User: The target is an ArsR family transcriptional regulator from Corynebacterium.
Target sequence: MTLCTLKRGWIPMLSRPINCYAKHSATVKVIAAIANPVRWTILHTLFIAGPQQQKRLACYLQVTESVLSRHVKILREAHLVQISIAPAGRAVSVSPNAGSIILAALPLIPSANTRLETQPRPREPWT
Starting binder: SGFLGFAAFMNLSPEEQTRYQLRFIRQEGLETEENIREEYRSLMRFIRRVERKIRENPDYEKLRASLEEARRRAAYYGALLAVIEAERAAQ

A model of the two together, with the target as the first chain:
Amino acid sequence: MTLCTLKRGWIPMLSRPINCYAKHSATVKVIAAIANPVRWTILHTLFIAGPQQQKRLACYLQVTESVLSRHVKILREAHLVQISIAPAGRAVSVSPNAGSIILAALPLIPSANTRLETQPRPREPWT
Amino acid sequence: SGFLGFAAFMNLSPEEQTRYQLRFIRQEGLETEENIREEYRSLMRFIRRVERKIRENPDYEKLRASLEEARRRAAYYGALLAVIEAERAAQ
């Protein structure tokens, strides 16, 4: 948090205590977590396709496992995904309440509002 | 993309969601039918094992969260398999 630079002894109402921001920490983490093209794609893929092994998801997204792991950590800290140890390795899935969390955040994302109506049919996403 | 948005997907009925998920998985090459079956079988083995442990010894109650997660995942894979089997019966 950058302090407000309005002079005159750092007027207190413009310099909020860090504890005041903690009330909104979960909401801010959700917004920050979904405001990234890679993380949005991770969520969409997991939401639609269900649980995925990290190795397979990284391959699908064409990123390294290290890069994927960093993005997954951000999503997990926002309570949007969870990690489980599956017999075939580490798996990532959407959290049970992630849909309601995302839907509550969607009105804050202008492009999501214009794109929330169903597309007639999926097309080749790579073309 | 040409995919449904989150809100549109969430408004589908559970059966519609499962059919869309299966179509998406096939189109994107995210999962094979054999891997879906293998994961389901593995989850069901885990679920049965943990249910037995908790029944036999209350100290294993700490595994309840893992059990609930496995049940959610098993329901997901089970729903996909039901659609796959229905497709085959209709052919």
């Amino acid at each position: 948090m950058t302090l407000c630079t309005l002079k005159r002894g750092w007027i207190p109402m413009l310099s909020r205590p860090i504890n005041c921001y903690a009330k909104h920490s979960a909401t801010v983490k959700v917004i920050a977590a979904i405001a990234n093209p890679v993380r949005w794609t991770i969520l969409h893929t997991l939401f639609i396709a269900g649980p995925q092994q990290q190795k397979r998801l990284a391959c699908y997204l064409q990123v390294t496992e290290s890069v994927l792991s960093r993005h997954v950590k951000i999503l997990r800290e926002a309570h949007l995904v969870q990690i489980s140890i599956a017999p075939a390795g580490r798996a990532v899935s959407v959290s049970p309440n992630a849909g309601s969390i995302i839907l509550a955040a969607l009105p804050l994302i202008p492009s999501a509002n214009t794109r929330l109506e169903t597309q007639p049919r999926p097309r080749e996403p790579w073309t | 993309s040409g995919f449904l948005g989150f809100a549109a997907f969430m408004n589908l009925s559970p059966e519609e969601q499962t059919r869309y998920q299966l179509r998406f998985i096939r189109q994107e090459g995210l999962e094979t039918e054999e891997n879906i079956r293998e994961e389901y079988r593995s989850l069901m083995r885990f679920i049965r094992r943990v249910e037995r442990k908790i029944r036999e010894n209350p100290d294993y109650e700490k595994l309840r969260a893992s059990l609930e997660e496995a049940r959610r995942r098993a329901a997901y894979y089970g729903a996909l398999l039901a659609v796959i089997e229905a497709e085959r019966a209709a052919q």
The structures and binding effects discussed here are all computed, not measured, and only experiments could confirm them. Trial 1 makes two replacements in the binder, F9→Y in helix 1 and F24→Y in helix 2. F9 rests against the target's F47 and I48, F24 against its I48 and A49. Would the pair help or hurt the interaction with the target?

Reply: Hurt, by prediction. The starting design stays the current lead. The model finds no dependable placement for either tyrosine, so there are no new contacts to read. Tyrosine adds a polar hydroxyl to a ring that sat among mostly nonpolar neighbors, which may be the cost, but the trial can't say which replacement matters more.

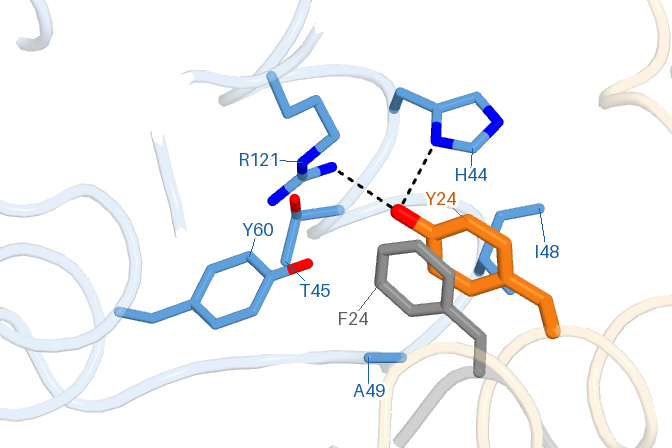
Close-up of F24→Y, old side chain gray and new one orange, with target residues H44, T45, I48, A49, Y60 and R121 in blue. Only one of the repeated predictions is pictured each time, with dashes for its possible hydrogen bonds; the text follows the consensus of the predictions, so the two can differ.

User: Trial 2 makes F9→M alone, at the same spot against the target's F47 and I48. Could it weaken the interaction?

Reply: Yes, it is predicted to weaken it, and the lead stands. Again the modelled position is too uncertain to interpret. Methionine is nonpolar, so polarity can't be the problem here; losing the aromatic ring may be.

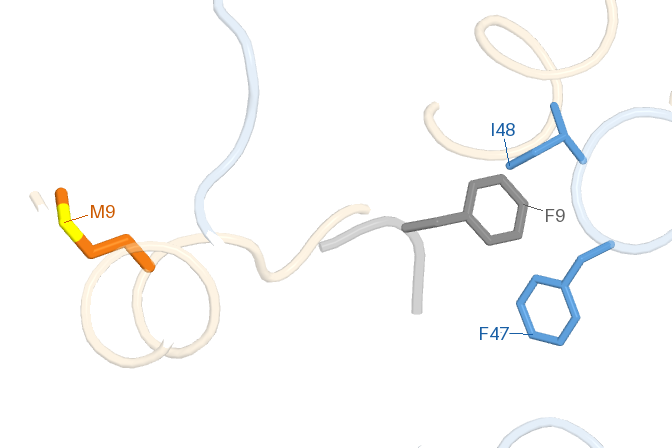
F9→M laid onto the earlier design's pose, with target residues F47 and I48.

User: Trial 3 pairs L30→F, in a loop, with E69→M, in helix 4. L30 touches the target's T45 and Y60, while E69 hydrogen-bonds to its Q82. Would this variant bind more weakly than the current lead, or more strongly?

Reply: More weakly, most likely, according to the prediction. The lead is unchanged. Neither new side chain gets a trustworthy position. Methionine can't replace the hydrogen bond of a charged glutamate, which may contribute, but the larger ring at 30 could equally be at fault.

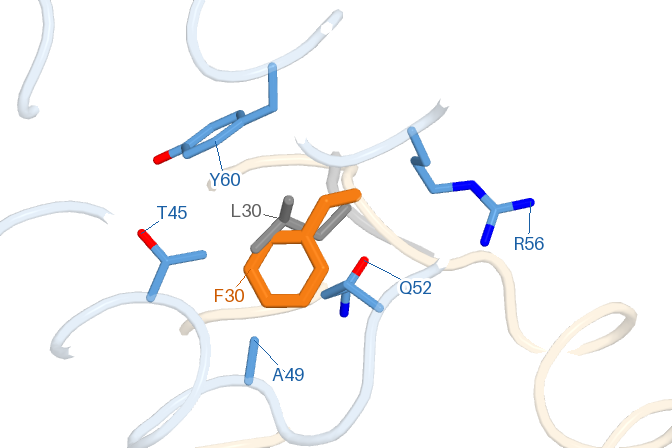
L30→F laid onto the earlier design's pose, with target residues T45, A49, Q52, R56 and Y60.

User: Trial 4 is S42→A in helix 3, where the serine only grazes the target's P87. Does it bring about stronger binding than the lead's?

Reply: No; predicted binding roughly matches, so the lead is kept. A42 now sits properly against P87. Alanine is a little less polar than serine, but one small contact at the rim probably counts for little.

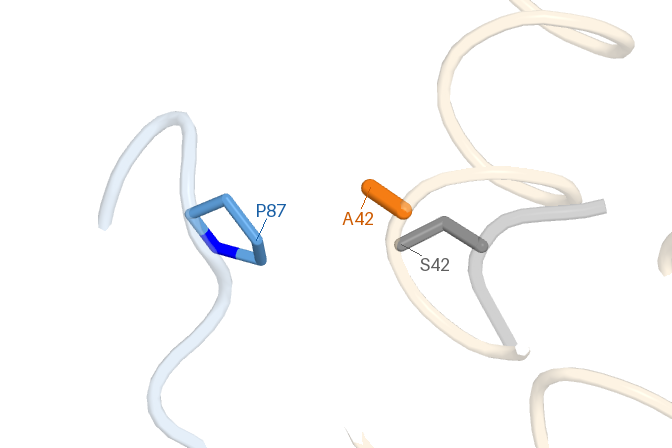
S42→A, with target residue P87.

User: Trial 5 is Y76→H in helix 4. The side chain of Y76 hydrogen-bonds to the backbone of the target's A49 and G50, and its ring lies against A49, G50 and P51. Could histidine give the binder a tighter hold?

Reply: Yes, a much tighter one is predicted, and the H76 design becomes the current lead. H76 keeps the hydrogen bond to the A49 backbone and the contact with P51. The whole pose shifts: the binder's E31 and E39 gain hydrogen bonds to the target's Q52 and Q53, while F3 loses H44, L30 loses T45 and E69 loses Q82. A smaller ring that can still hydrogen-bond may allow that resettling, though the contacts don't prove it.

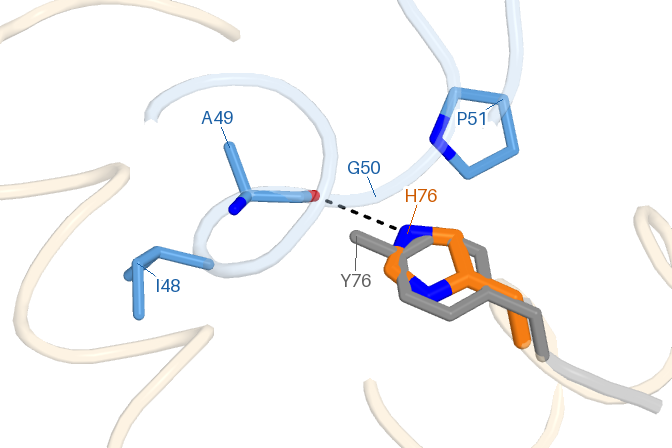
Y76→H, with target residues I48, A49, G50 and P51.

User: Trial 6 starts from the H76 design and makes F3→M, in the first loop, and F6→I, in helix 1. F3 is now only loosely near the target's H44, R115 and T118. F6 is buried among W40, L43, H44, F47 and I102. Do these replacements strengthen binding?

Reply: Yes, the prediction is stronger binding, and the double variant takes over as lead. M3 now rests on H44, and I6 keeps every neighbor of F6 except L43. Both positions stay nonpolar, which suits these surroundings, but the gain can't be assigned to either one.

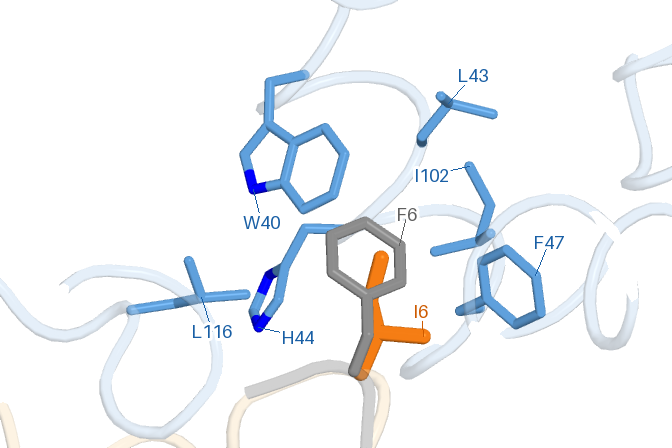
F6→I, with target residues W40, L43, H44, F47, I102 and L116.

User: Trial 7 is I6→E. I6 touches the target's W40, H44, F47 and I102. Would a glutamate help or hurt there?

Reply: Hurt, by prediction, so I6 stays in the lead. E6 gains a hydrogen bond to H44 and touches F47 and L106, but gives up W40 and I102. Nearby, M3 lets go of H44, L4 loses its backbone hydrogen bond to H44, and M10 loses G99. A charge among largely nonpolar residues probably costs more than one hydrogen bond repays.

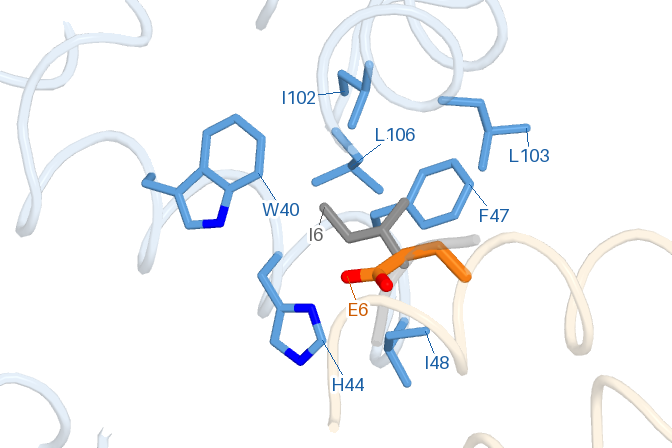
I6→E, with target residues W40, H44, F47, I48, I102, L103 and L106.

User: Trial 8 is E69→D. In the current lead, E69 hydrogen-bonds to the target's S84. Could the shorter acid weaken the interaction?

Reply: Unlikely; it is predicted to strengthen it, and D69 joins the lead. D69 hydrogen-bonds to both Q82 and S84, though M10 loses F47. The charge is the same, so the shorter side chain may simply fit these polar partners better.

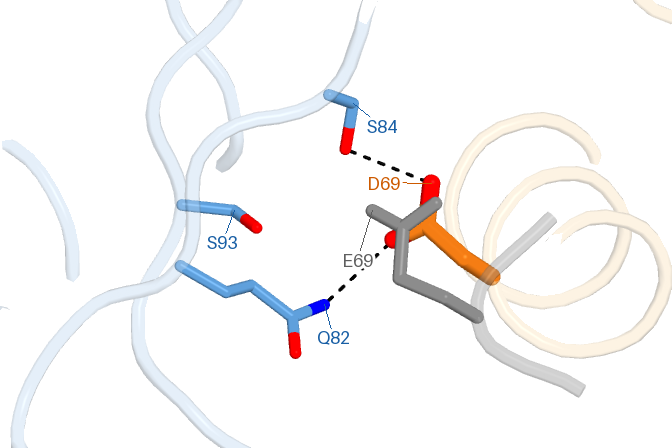
E69→D, with target residues Q82, S84 and S93.

User: Trial 9 combines M3→L with I25→V in helix 2. M3 lies on the target's H44, I25 on its A49. Would this variant bind more weakly than the current lead, or more strongly?

Reply: More strongly, most likely, by prediction, and it becomes the lead. L3 reaches I48 as well as H44, and V25 keeps A49. Elsewhere the changes are mixed: I6 gains L43 but loses I102, F9 and M10 both touch F47, and hydrogen bonds from Q21 to the I48 backbone and from E31 to Q52 disappear. Leucine's extra nonpolar contact may help, but the two replacements aren't separated.

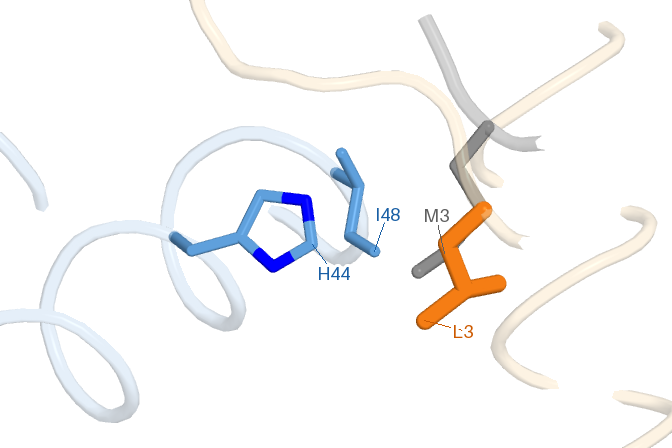
M3→L, with target residues H44 and I48.

User: Trial 10 makes L3→H and N35→G. L3 touches the target's H44 and I48; N35, in helix 3, is only marginally near R56. Does the pair bring about stronger binding than the lead's?

Reply: No, predicted binding weakens greatly, and the lead holds. The model places neither residue with confidence. Histidine is more polar than leucine, and glycine tends to loosen a helix; either could be responsible.

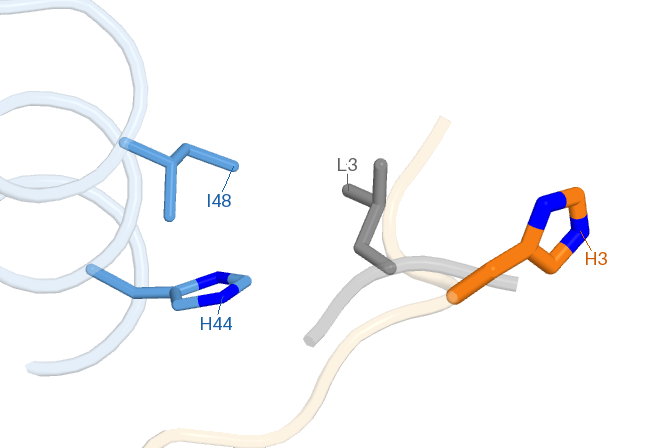
L3→H laid onto the earlier design's pose, with target residues H44 and I48.

User: Trial 11 is L30→I. L30 now touches the target's Q52 and Y60. Could isoleucine give a tighter hold?

Reply: No, the predicted hold stays similar, and the lead keeps L30. I30 holds on to Y60 but not Q52. In exchange, E31 regains its hydrogen bond to Q52, and the binder's own L43 meets the target's P87. The two side chains are alike in size and both nonpolar, which fits the even result.

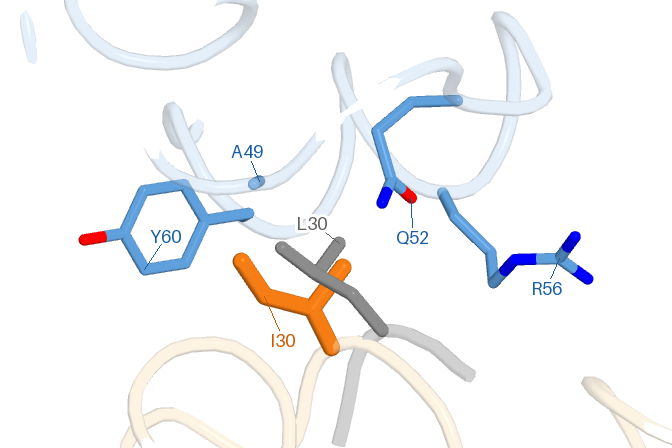
L30→I, with target residues A49, Q52, R56 and Y60.

User: Trial 12 pairs I6→M with N35→A. I6 touches the target's W40, L43, H44 and F47, and N35 is still only near R56. Does this strengthen binding?

Reply: No, binding is predicted to get weaker, and the lead stays. M6 touches the same four residues, A35 makes no lasting contact, and Q21 loses A49. That explains little. Methionine's greater flexibility may carry a cost, but N35→A could also be involved.

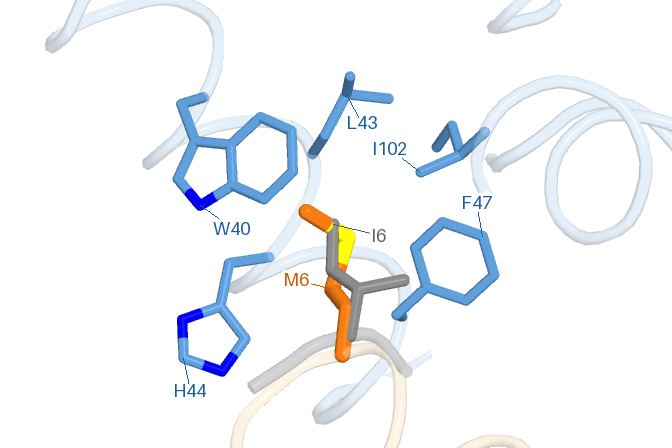
I6→M from trial 12, with target residues W40, L43, H44, F47 and I102.

User: Trial 13 makes I6→M again, this time with D69→E. I6 has those same four neighbors, and D69 hydrogen-bonds to the target's S84. Help or hurt?

Reply: Hurt, and by a wide margin in the prediction; the lead remains. M6 even adds I102, and E69 keeps the bond to S84. The losses are elsewhere: Q21 leaves A49, and E28 drops its hydrogen bond to Y60. These contacts don't account for so large a drop, and the two replacements can't be told apart.

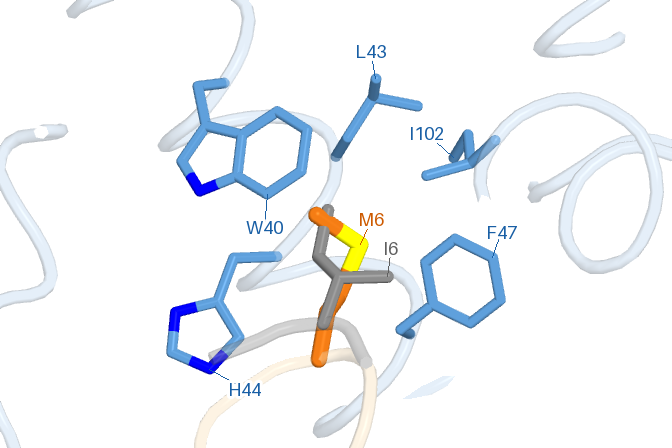
I6→M from trial 13, with target residues W40, L43, H44, F47 and I102.

User: Trial 14 is L30→A, where leucine touches the target's Q52 and Y60. Could this weaken the interaction?

Reply: Yes, it likely weakens it a great deal, by prediction, and L30 stays. A30 makes no lasting contact, and the binder takes up a different pose. Alanine is probably too small to fill leucine's place.

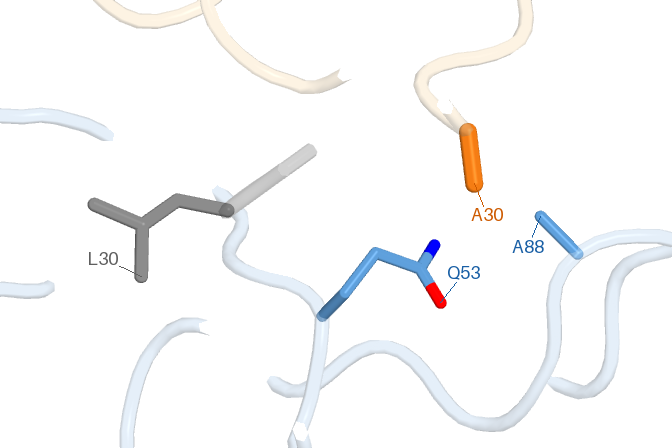
L30→A, with the old binder laid onto the new pose and target residues Q53 and A88.

User: Trial 15 is Y20→L in helix 2, where the tyrosine lies against the target's I48. Would this variant bind more weakly than the current lead, or more strongly?

Reply: Much more weakly, most likely, the prediction says. The lead keeps Y20. L20 makes no steady contact, and neighbors suffer too: L4 loses its backbone hydrogen bond to H44, I6 loses L43 and Q21 loses its packing on I48. Leucine lacks tyrosine's large aromatic ring, which may be what held this region together.

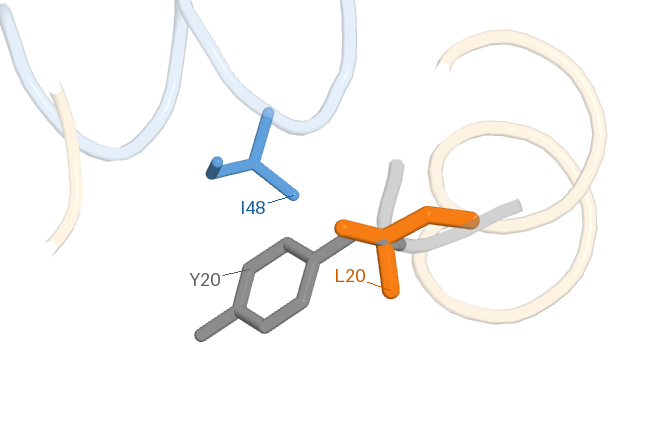
Y20→L, with target residue I48.

User: Trial 16 makes F9→L and Q21→N. F9 touches the target's F47 and I48. The side chain of Q21 hydrogen-bonds to the F47 backbone and packs against I48 and A49. Does the pair bring about stronger binding than the lead's?

Reply: No, binding is predicted to weaken sharply, and the lead is retained. L9 still touches F47 and I48. N21 hydrogen-bonds to the I48 backbone instead and loses A49. D69 gains Q82, but I6 loses L43 and R73 loses its hydrogen bond to S84. Asparagine's shorter side chain may reach less well, though the missing ring at 9 could matter as much.

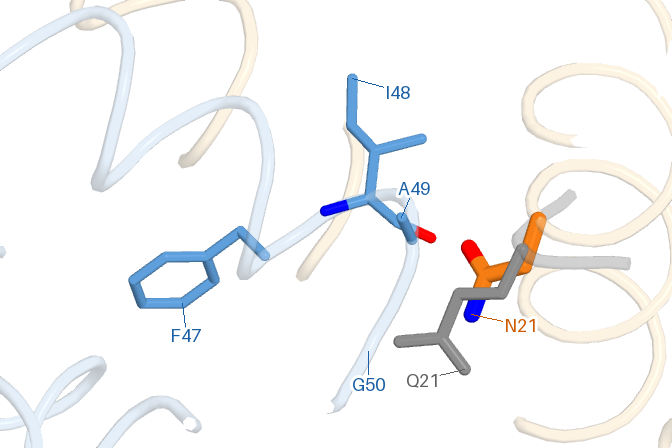
Q21→N, with target residues F47, I48, A49 and G50.

User: Trial 17 is I6→F, at the site lined by the target's W40, L43, H44 and F47. Could phenylalanine give a tighter hold?

Reply: No, a looser hold is predicted. F6 touches W40, F47, G99, I102 and L103, but leaves L43 and H44, and Q21 loses A49. The count of neighbors isn't lower, so the bulkier ring may simply fit less well here.

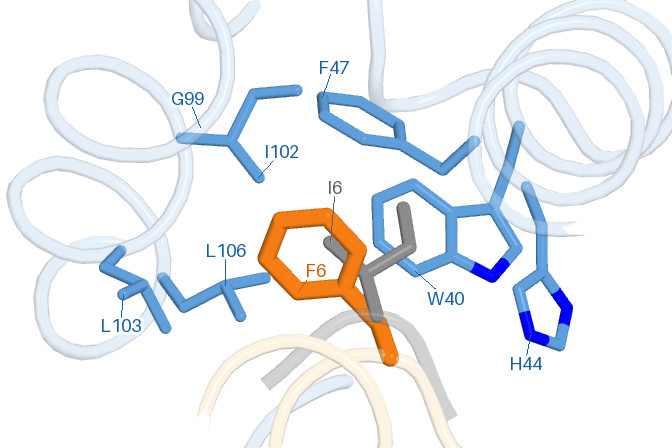
I6→F, with target residues W40, H44, F47, G99, I102, L103 and L106.

User: Which design finishes best, and what does this target want from a binder?

Reply: The trial 9 design, predicted to bind far more strongly than the start. It carries L3, I6, V25, D69 and H76.
Final binder: SGLLGIAAFMNLSPEEQTRYQLRFVRQEGLETEENIREEYRSLMRFIRRVERKIRENPDYEKLRASLEDARRRAAHYGALLAVIEAERAAQ
Its core is nonpolar. The predictions favor isoleucine at 6, against the target's W40, L43, H44 and F47: glutamate and phenylalanine each do worse alone, and methionine does worse in two pairings. At 9 they favor phenylalanine against F47 and I48. Methionine alone is worse there, as are tyrosine and leucine in company. Y20 seems to need its ring against I48. Leucine looks suitable at 3, though it was never tested by itself.

Around that core, position 30 wants a mid-sized nonpolar side chain near Y60: leucine and isoleucine are about equal, and alanine is far worse. Polar partners want polar side chains of the right length. Aspartate is favored over glutamate at 69, facing S84, and histidine over tyrosine at 76, beside P51. Q21 probably deserves keeping for its bond to the F47 backbone, but its only test came with a change at 9. Position 42, at the rim, tolerates serine or alanine.

What the predictions warn against is charge at position 6, cutting position 30 down to alanine, and judging a replacement by its number of contacts: several variants keep or gain neighbors and still come out weaker.

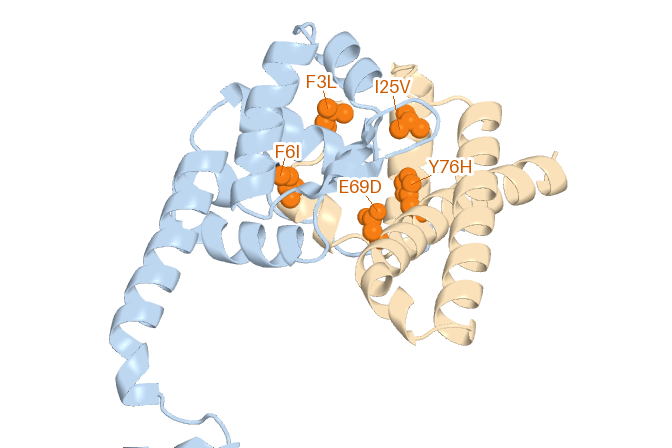
The whole final complex, target pale blue and binder pale orange, with the side chains that differ from the start as orange spheres.